# A minibinder against a Rhodobacterales NADH dehydrogenase

Our target is a protein from Rhodobacterales annotated as an NADH dehydrogenase, and the sequence may be just one domain of it.

Target sequence: MKTFVKTTTLCLALSPLAAFAQDVEVTDDQLDSLRAAMVTAGCTIADEASATLVETTTGFNEETLSSIVAQLRVLNEIVDASDEGGITLISGACAS

The site is mostly helical, with a bit of strand and some loops alongside, and it mixes glutamates with hydrophobic side chains. Facing it is a helical minibinder of 85 residues.

Starting binder: NIREIIRNARELRRLRGERRRERIRKIRRSIIYKLKPSSDRAKRLALRAIRLLKALAELDDEHNAELAREIIEETIETLEEIEHQ

From the binder's second helix, R28 and R29 form salt bridges with the target's E62 and E55, while I32, Y33 and K34 pack against the site. A loop carrying K36 then passes the target's R73, and the third helix lies over the target's E63.

Every structure and outcome here is a model's prediction, untested by experiment. We compare each design with the parent, meaning the best binder so far, and all replacements are in the binder.

## The loop and its flanking helices

We begin with K36→R + K43→Q, which is predicted to strengthen binding greatly. In the loop, arginine does what lysine did: it lies against the target's R73, despite their shared charge, and pairs with the target's D80. On the third helix, K43 only grazed the target's A70, whereas glutamine hydrogen-bonds to the target's S66. That bond is a tempting explanation, but we cannot separate the two replacements. Both go forward in the new parent.

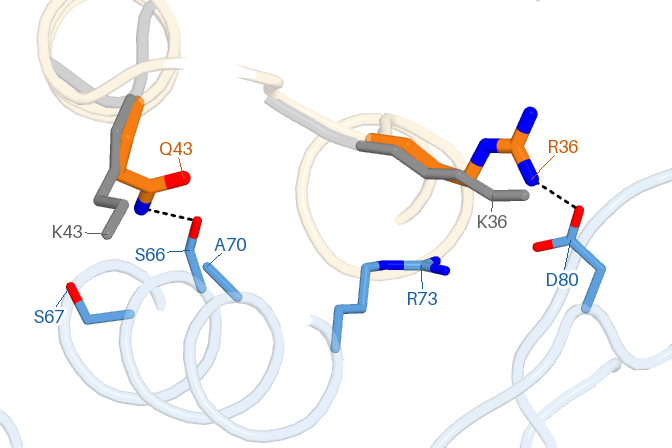
K36→R + K43→Q near target S66, A70, R73 and D80, with old side chains in gray laid onto the new pose, new ones in orange and target residues in blue. In every panel, a dashed line is a polar contact in that particular model; a bond that most other predictions lack is treated as absent in the text.

Next comes Y33→H + Q43→V + I50→N. Predicted binding weakens sharply, and the binder can no longer be placed reliably. In the parent, Y33 touches the target's I45, A51, V69 and I87 and hydrogen-bonds to its E55, a span histidine may be too short to cover. Valine also lacks the amide that bonded to target S66, and asparagine removes an isoleucine that rested on target E63. Any of these could matter.

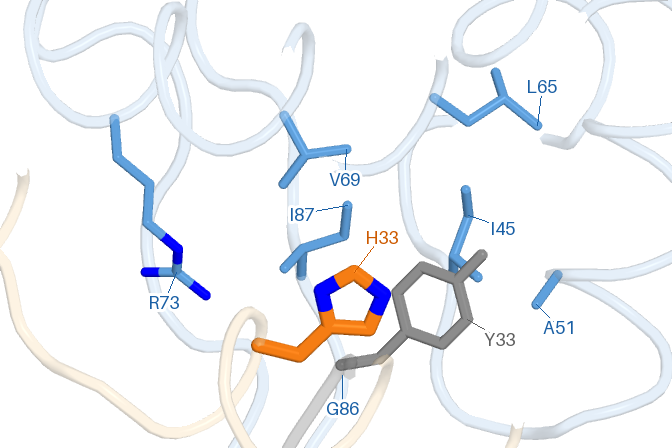
Y33→H among target I45, A51, V69 and I87.

What about I32→Y + L35→M? This is predicted to weaken binding severely, leaving no trustworthy pose. I32 nestles against the target's E62, L65 and S66, while L35, in the loop, only brushes target R73. Tyrosine may be too bulky for the isoleucine's place, though methionine could contribute.

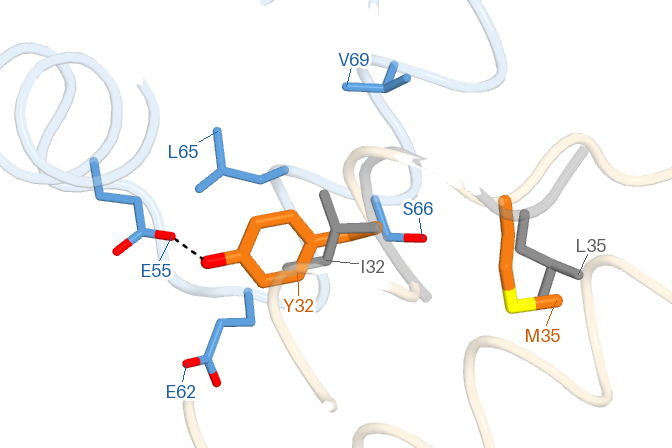
I32→Y + L35→M with target E62, L65 and S66.

With E22→M + R36→A + N64→E, binding is predicted to strengthen. E22, on the second helix, sat near the target's E48, and methionine removes that pairing of negative charges without making a lasting contact. Alanine gives up the salt bridge to target D80 but still touches target R73, now without a competing positive charge. Position 64, on the fourth helix, has no steady contact either way. Relief of repulsion is a plausible reading, and all three replacements enter the parent.

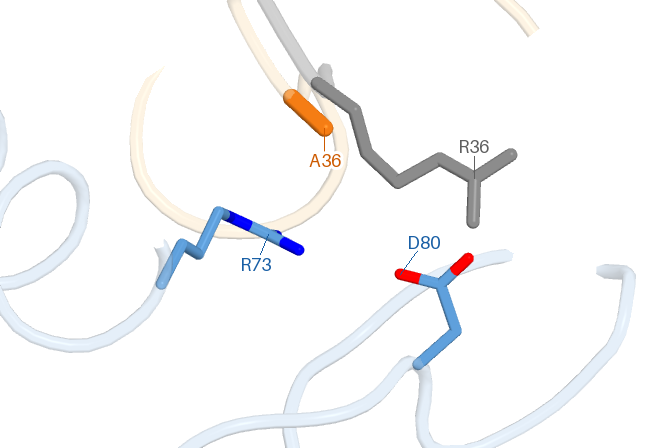
R36→A beside target R73 and D80.

## Along the target's glutamates

On the third helix, D40→S + R51→Y + K54→N is predicted to weaken binding greatly. D40 hardly reached the target, but R51 leaned on the target's E63 and K54 formed a salt bridge with it. Tyrosine merely skims that glutamate, and asparagine loses the bridge. The binder shifts, and new contacts through its Q43 and I50 apparently do not compensate.

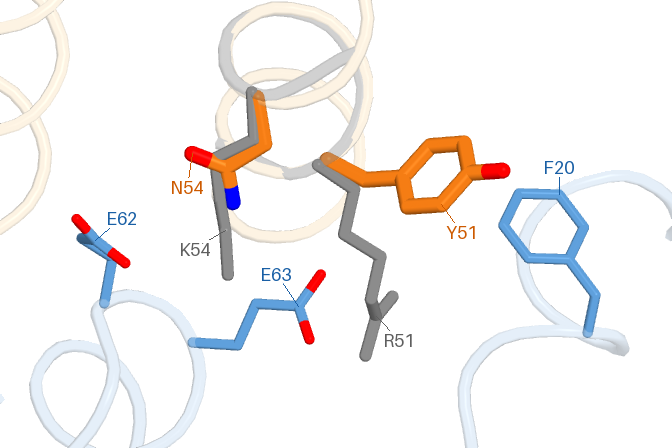
R51→Y + K54→N near target F20, E62 and E63, with the old binder laid onto the new pose.

Back on the second helix, R29→I + I32→L gives far weaker predicted binding and an uncertain placement. R29 lies on the target's A51, hydrogen-bonds to its T52 and pairs with its E55. Isoleucine can supply neither polar interaction. Leucine keeps position 32 hydrophobic, but its different branching may also carry a cost.

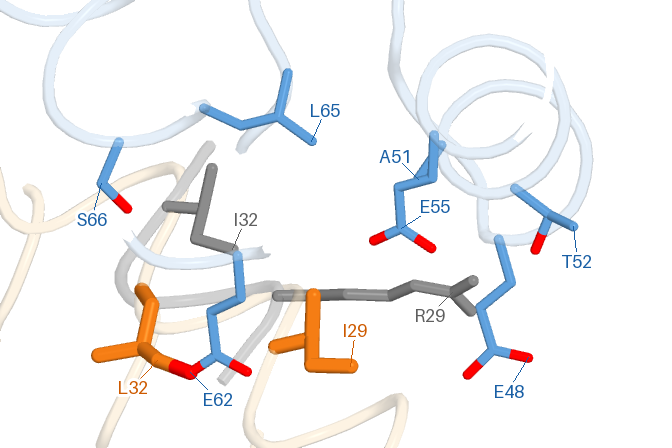
R29→I + I32→L facing target A51, T52, E55, E62 and L65.

## The hydrophobic patch and its surroundings

Now take Y33→V alone. It is predicted to weaken binding drastically, and no dependable pose remains. Valine is hydrophobic, but it has no hydroxyl for the target's E55 and presumably cannot reach across target I45, A51, V69 and I87. Here we can assign the loss to one position.

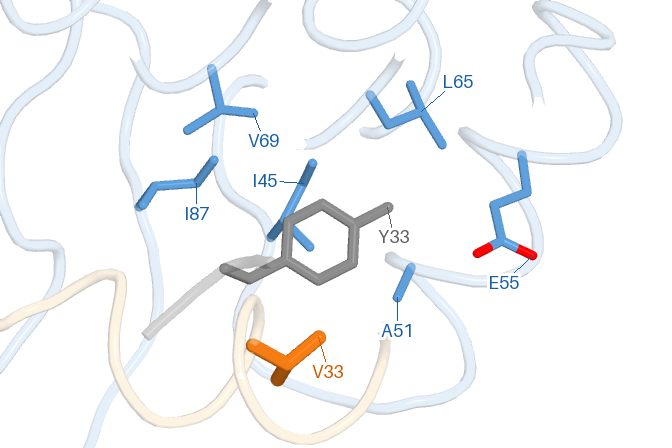
Y33→V with target I45, A51, E55, V69 and I87.

The design A36→Q + R44→L is predicted to weaken binding. Glutamine stays against target R73 and adds a hydrogen bond to target D80, while position 44, on the third helix, trades one glancing contact for another. Elsewhere, binder Q43 settles onto target A70, but binder Y33 loses its backbone hydrogen bond with target R73. Notice that a bond gained locally can come with one lost nearby.

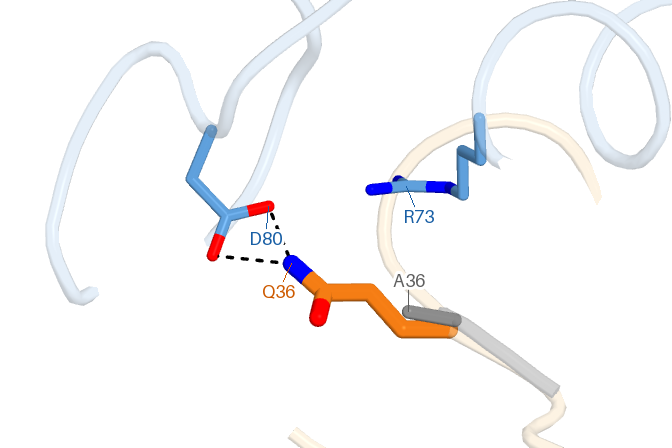
A36→Q next to target R73 and D80.

For R29→N + K34→S + D40→Y, predicted binding falls steeply and the pose becomes unreliable. Asparagine cannot keep the salt bridge to target E55, serine offers less to lay against target G85, and tyrosine adds bulk where aspartate just reached target Q22. I suspect the lost arginine, but this design does not isolate it.

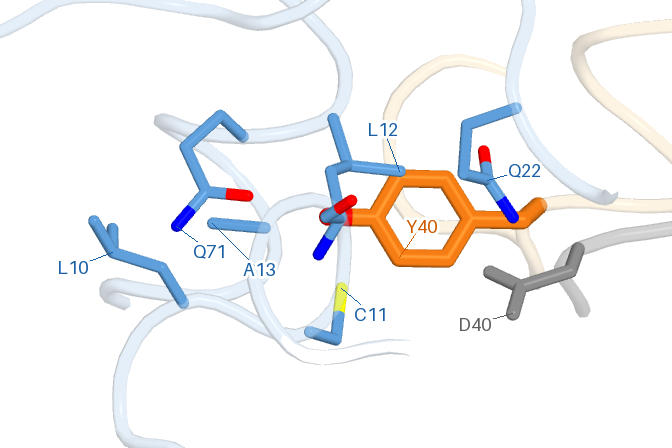
D40→Y laid onto the earlier pose, near target L10, C11, Q22 and Q71.

Consider R28→V + I32→K + L47→E, which is predicted to weaken binding heavily, again without a convincing placement. Valine removes a salt bridge to target E62, lysine puts charge where isoleucine packed against target L65, and glutamate replaces a leucine resting on target E63. Each is plausibly unfavorable, the last because it would bring two acids together.

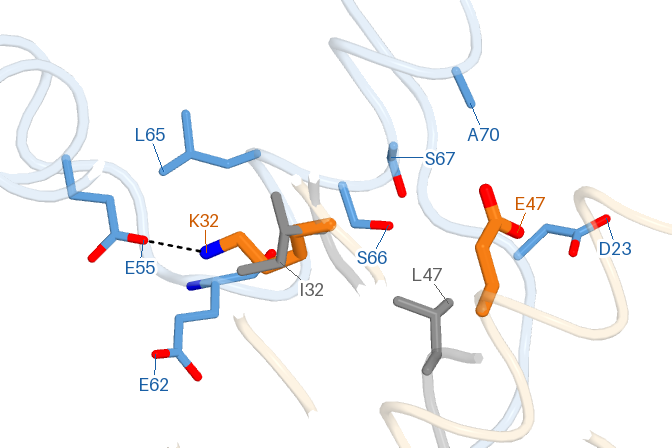
I32→K + L47→E with target E62, L65, S66 and S67.

## Around the loop and the helix ends

A36→V, on its own, is predicted to weaken binding greatly. Valine touches target R73 just as alanine does, so the contacts do not explain this. Perhaps a side chain branched so close to the backbone suits the loop poorly.

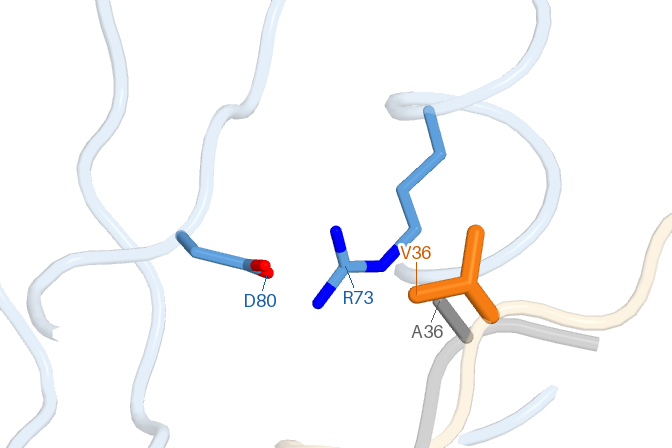
A36→V alongside target R73 and D80.

We turn to L35→K + R44→Q, where modelled binding is much weaker and no clear pose emerges. In the parent, these residues only graze the target's R73 and A21, respectively. Lysine might repel that arginine, or the leucine might support the binder's own loop, but such light contacts settle little.

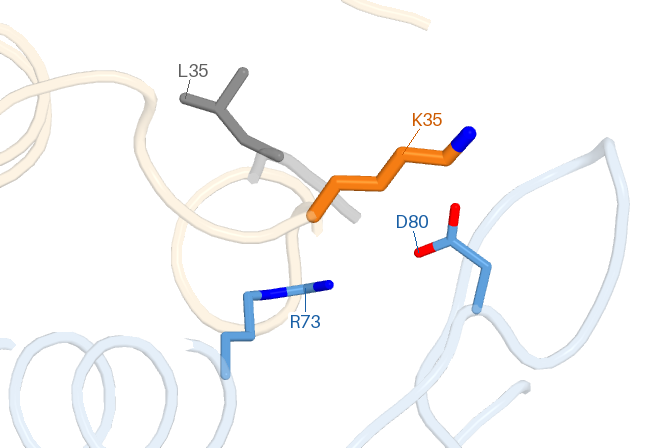
L35→K laid onto the earlier pose, beside target R73 and D80.

And A36→G? It is predicted to weaken binding, though less than valine. Without the methyl group, contact with target R73 nearly vanishes, even as binder Q43 gains contacts with target A70 and the backbone of target S66. Glycine may also loosen the loop.

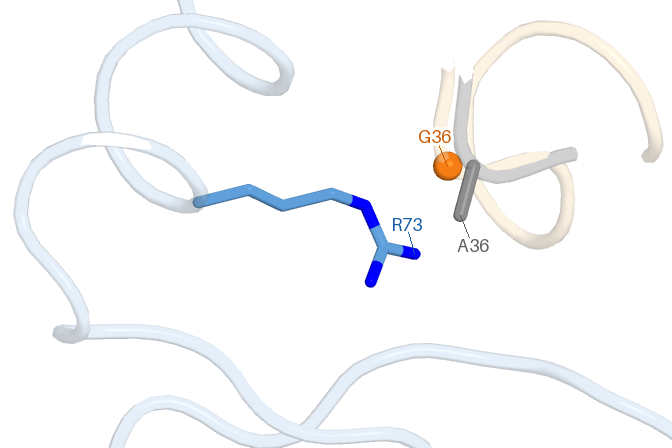
A36→G beside target R73.

At the end of the second helix, K34→E leaves predicted binding essentially unchanged. Either residue rests on the target's G85, which suggests that this contact cares little about charge. The parent keeps its lysine.

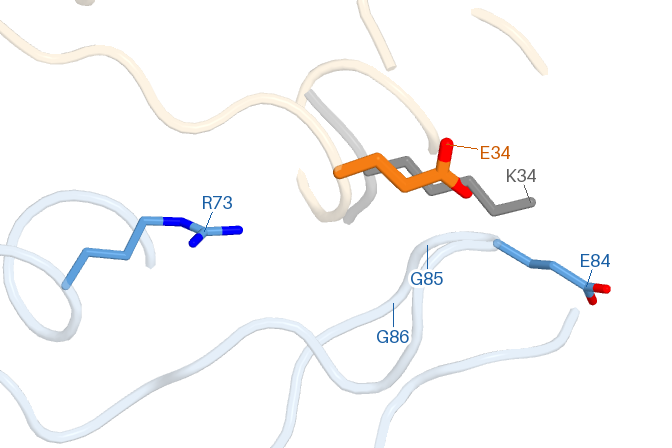
K34→E near target R73, E84, G85 and G86.

## Across the second and third helices

The pair L35→F + K54→A is predicted to weaken binding. Phenylalanine, like leucine, scarcely meets target R73, and alanine gives up the salt bridge to target E63. Binder R51 takes over that bridge, binder I50 moves from target E63 to E62, and binder Y33 loses its backbone bond with target R73. The substitute bridge may cushion the loss.

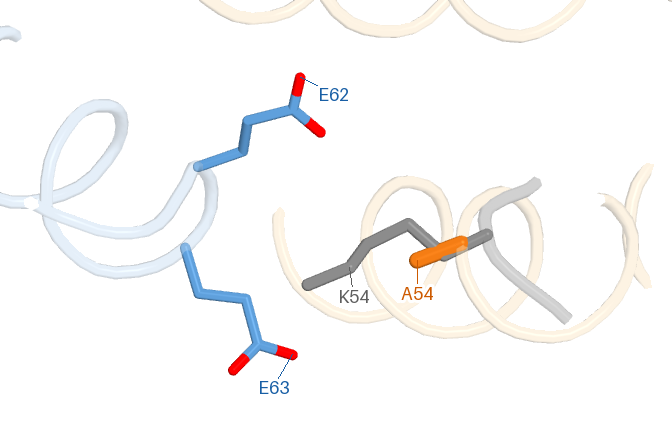
K54→A opposite target E62 and E63.

With K34→R + I50→L + R51→Q, we see a large predicted weakening. Arginine adds hydrogen bonds to the target backbone at A46 and E84, and glutamine still touches target E63. But leucine makes only faint contact where isoleucine packed, and binder K54 loses its salt bridge to target E63. The loosened third helix seems to outweigh the new bonds.

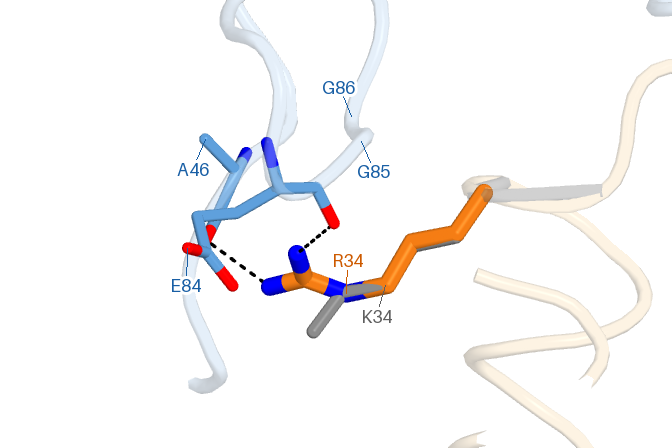
K34→R near target A46, E84 and G85, with the old binder laid onto the new pose.

R25→K, on the second helix, is predicted to strengthen binding. Neither arginine nor lysine holds a steady contact with the target, and the charge is the same, so the interface offers no explanation. The lysine is carried into the new parent.

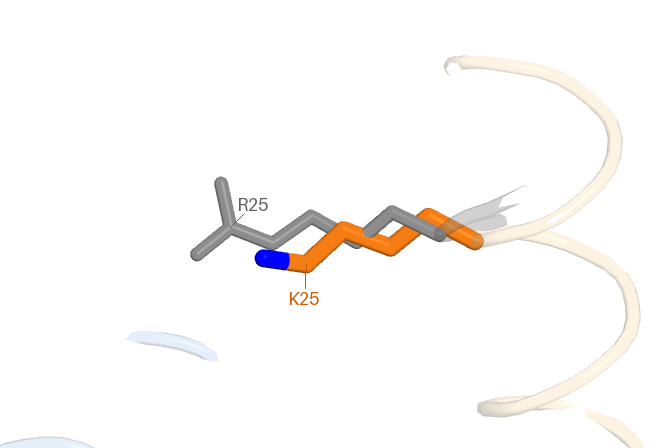
R25→K, with no target residue close enough to be drawn.

Y33→W is predicted to weaken binding profoundly, and the binder loses its well-defined placement. Tryptophan is aromatic, but it is larger and lacks the hydroxyl that can bond to target E55. Taken with valine, this suggests that the patch needs tyrosine's particular shape and polar tip.

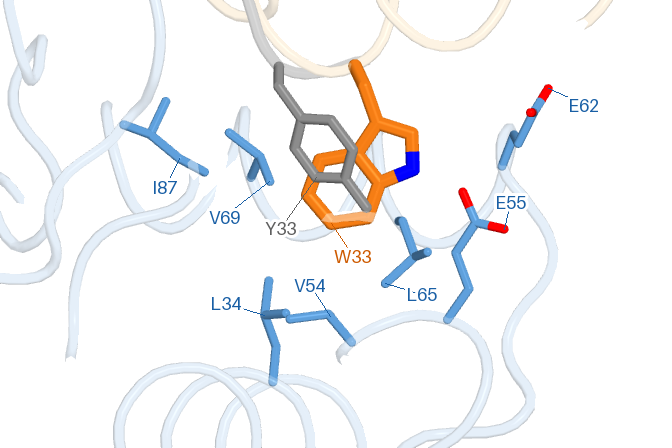
Y33→W among target E55, L65, V69 and I87.

R29→S + L35→Q likewise makes predicted binding far weaker, with no credible pose. Serine is short and uncharged, so it is unlikely to replace arginine at the target's T52 and E55. Glutamine also makes a hydrophobic loop position polar, so the blame may be shared.

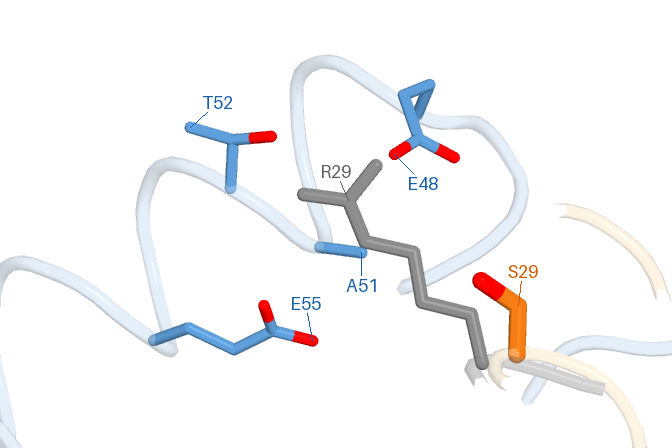
R29→S facing target E48, A51, T52 and E55.

## The interface as a whole

The best design carries E22→M + R25→K + K36→A + K43→Q + N64→E. It is predicted to bind far more strongly than the starting binder, and its interface is modelled with confidence.

Final binder: NIREIIRNARELRRLRGERRRMRIKKIRRSIIYKLAPSSDRAQRLALRAIRLLKALAELDDEHEAELAREIIEETIETLEEIEHQ

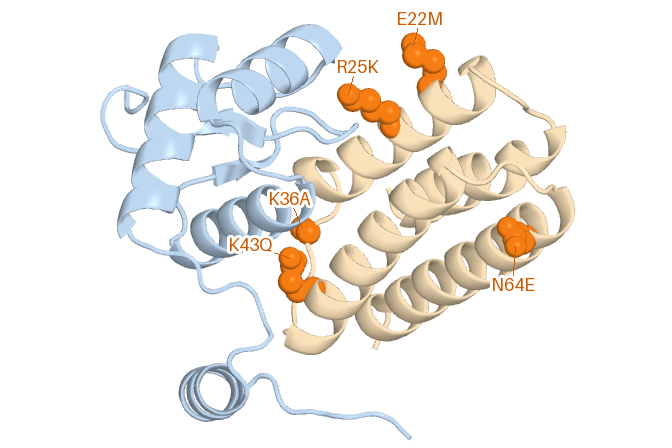
The whole final complex, with the target pale blue, the binder pale orange and side chains that differ from the start as orange spheres.

So what does this target want? At the center, the predictions favor tyrosine at binder position 33, covering the hydrophobic patch and bonding to target E55, with isoleucine beside it at 32. Around them, they favor positive side chains meeting the target's acids: binder R28, R29 and K54 against target E62, E55 and E63, respectively. Binder L47, I50 and R51 add packing on target E63. Apart from the tyrosine, that evidence comes from combined replacements.

The predictions also favor alanine at binder position 36, ahead of glycine or valine, a glutamine at 43 that can bond to target S66, and, for unclear reasons, lysine at 25. Position 34 accepts either lysine or glutamate. They argue against resizing the tyrosine, stripping away the salt bridges to the glutamates or loosening the third helix's contacts, and, more tentatively, against placing like charges beside the target's E48 and R73.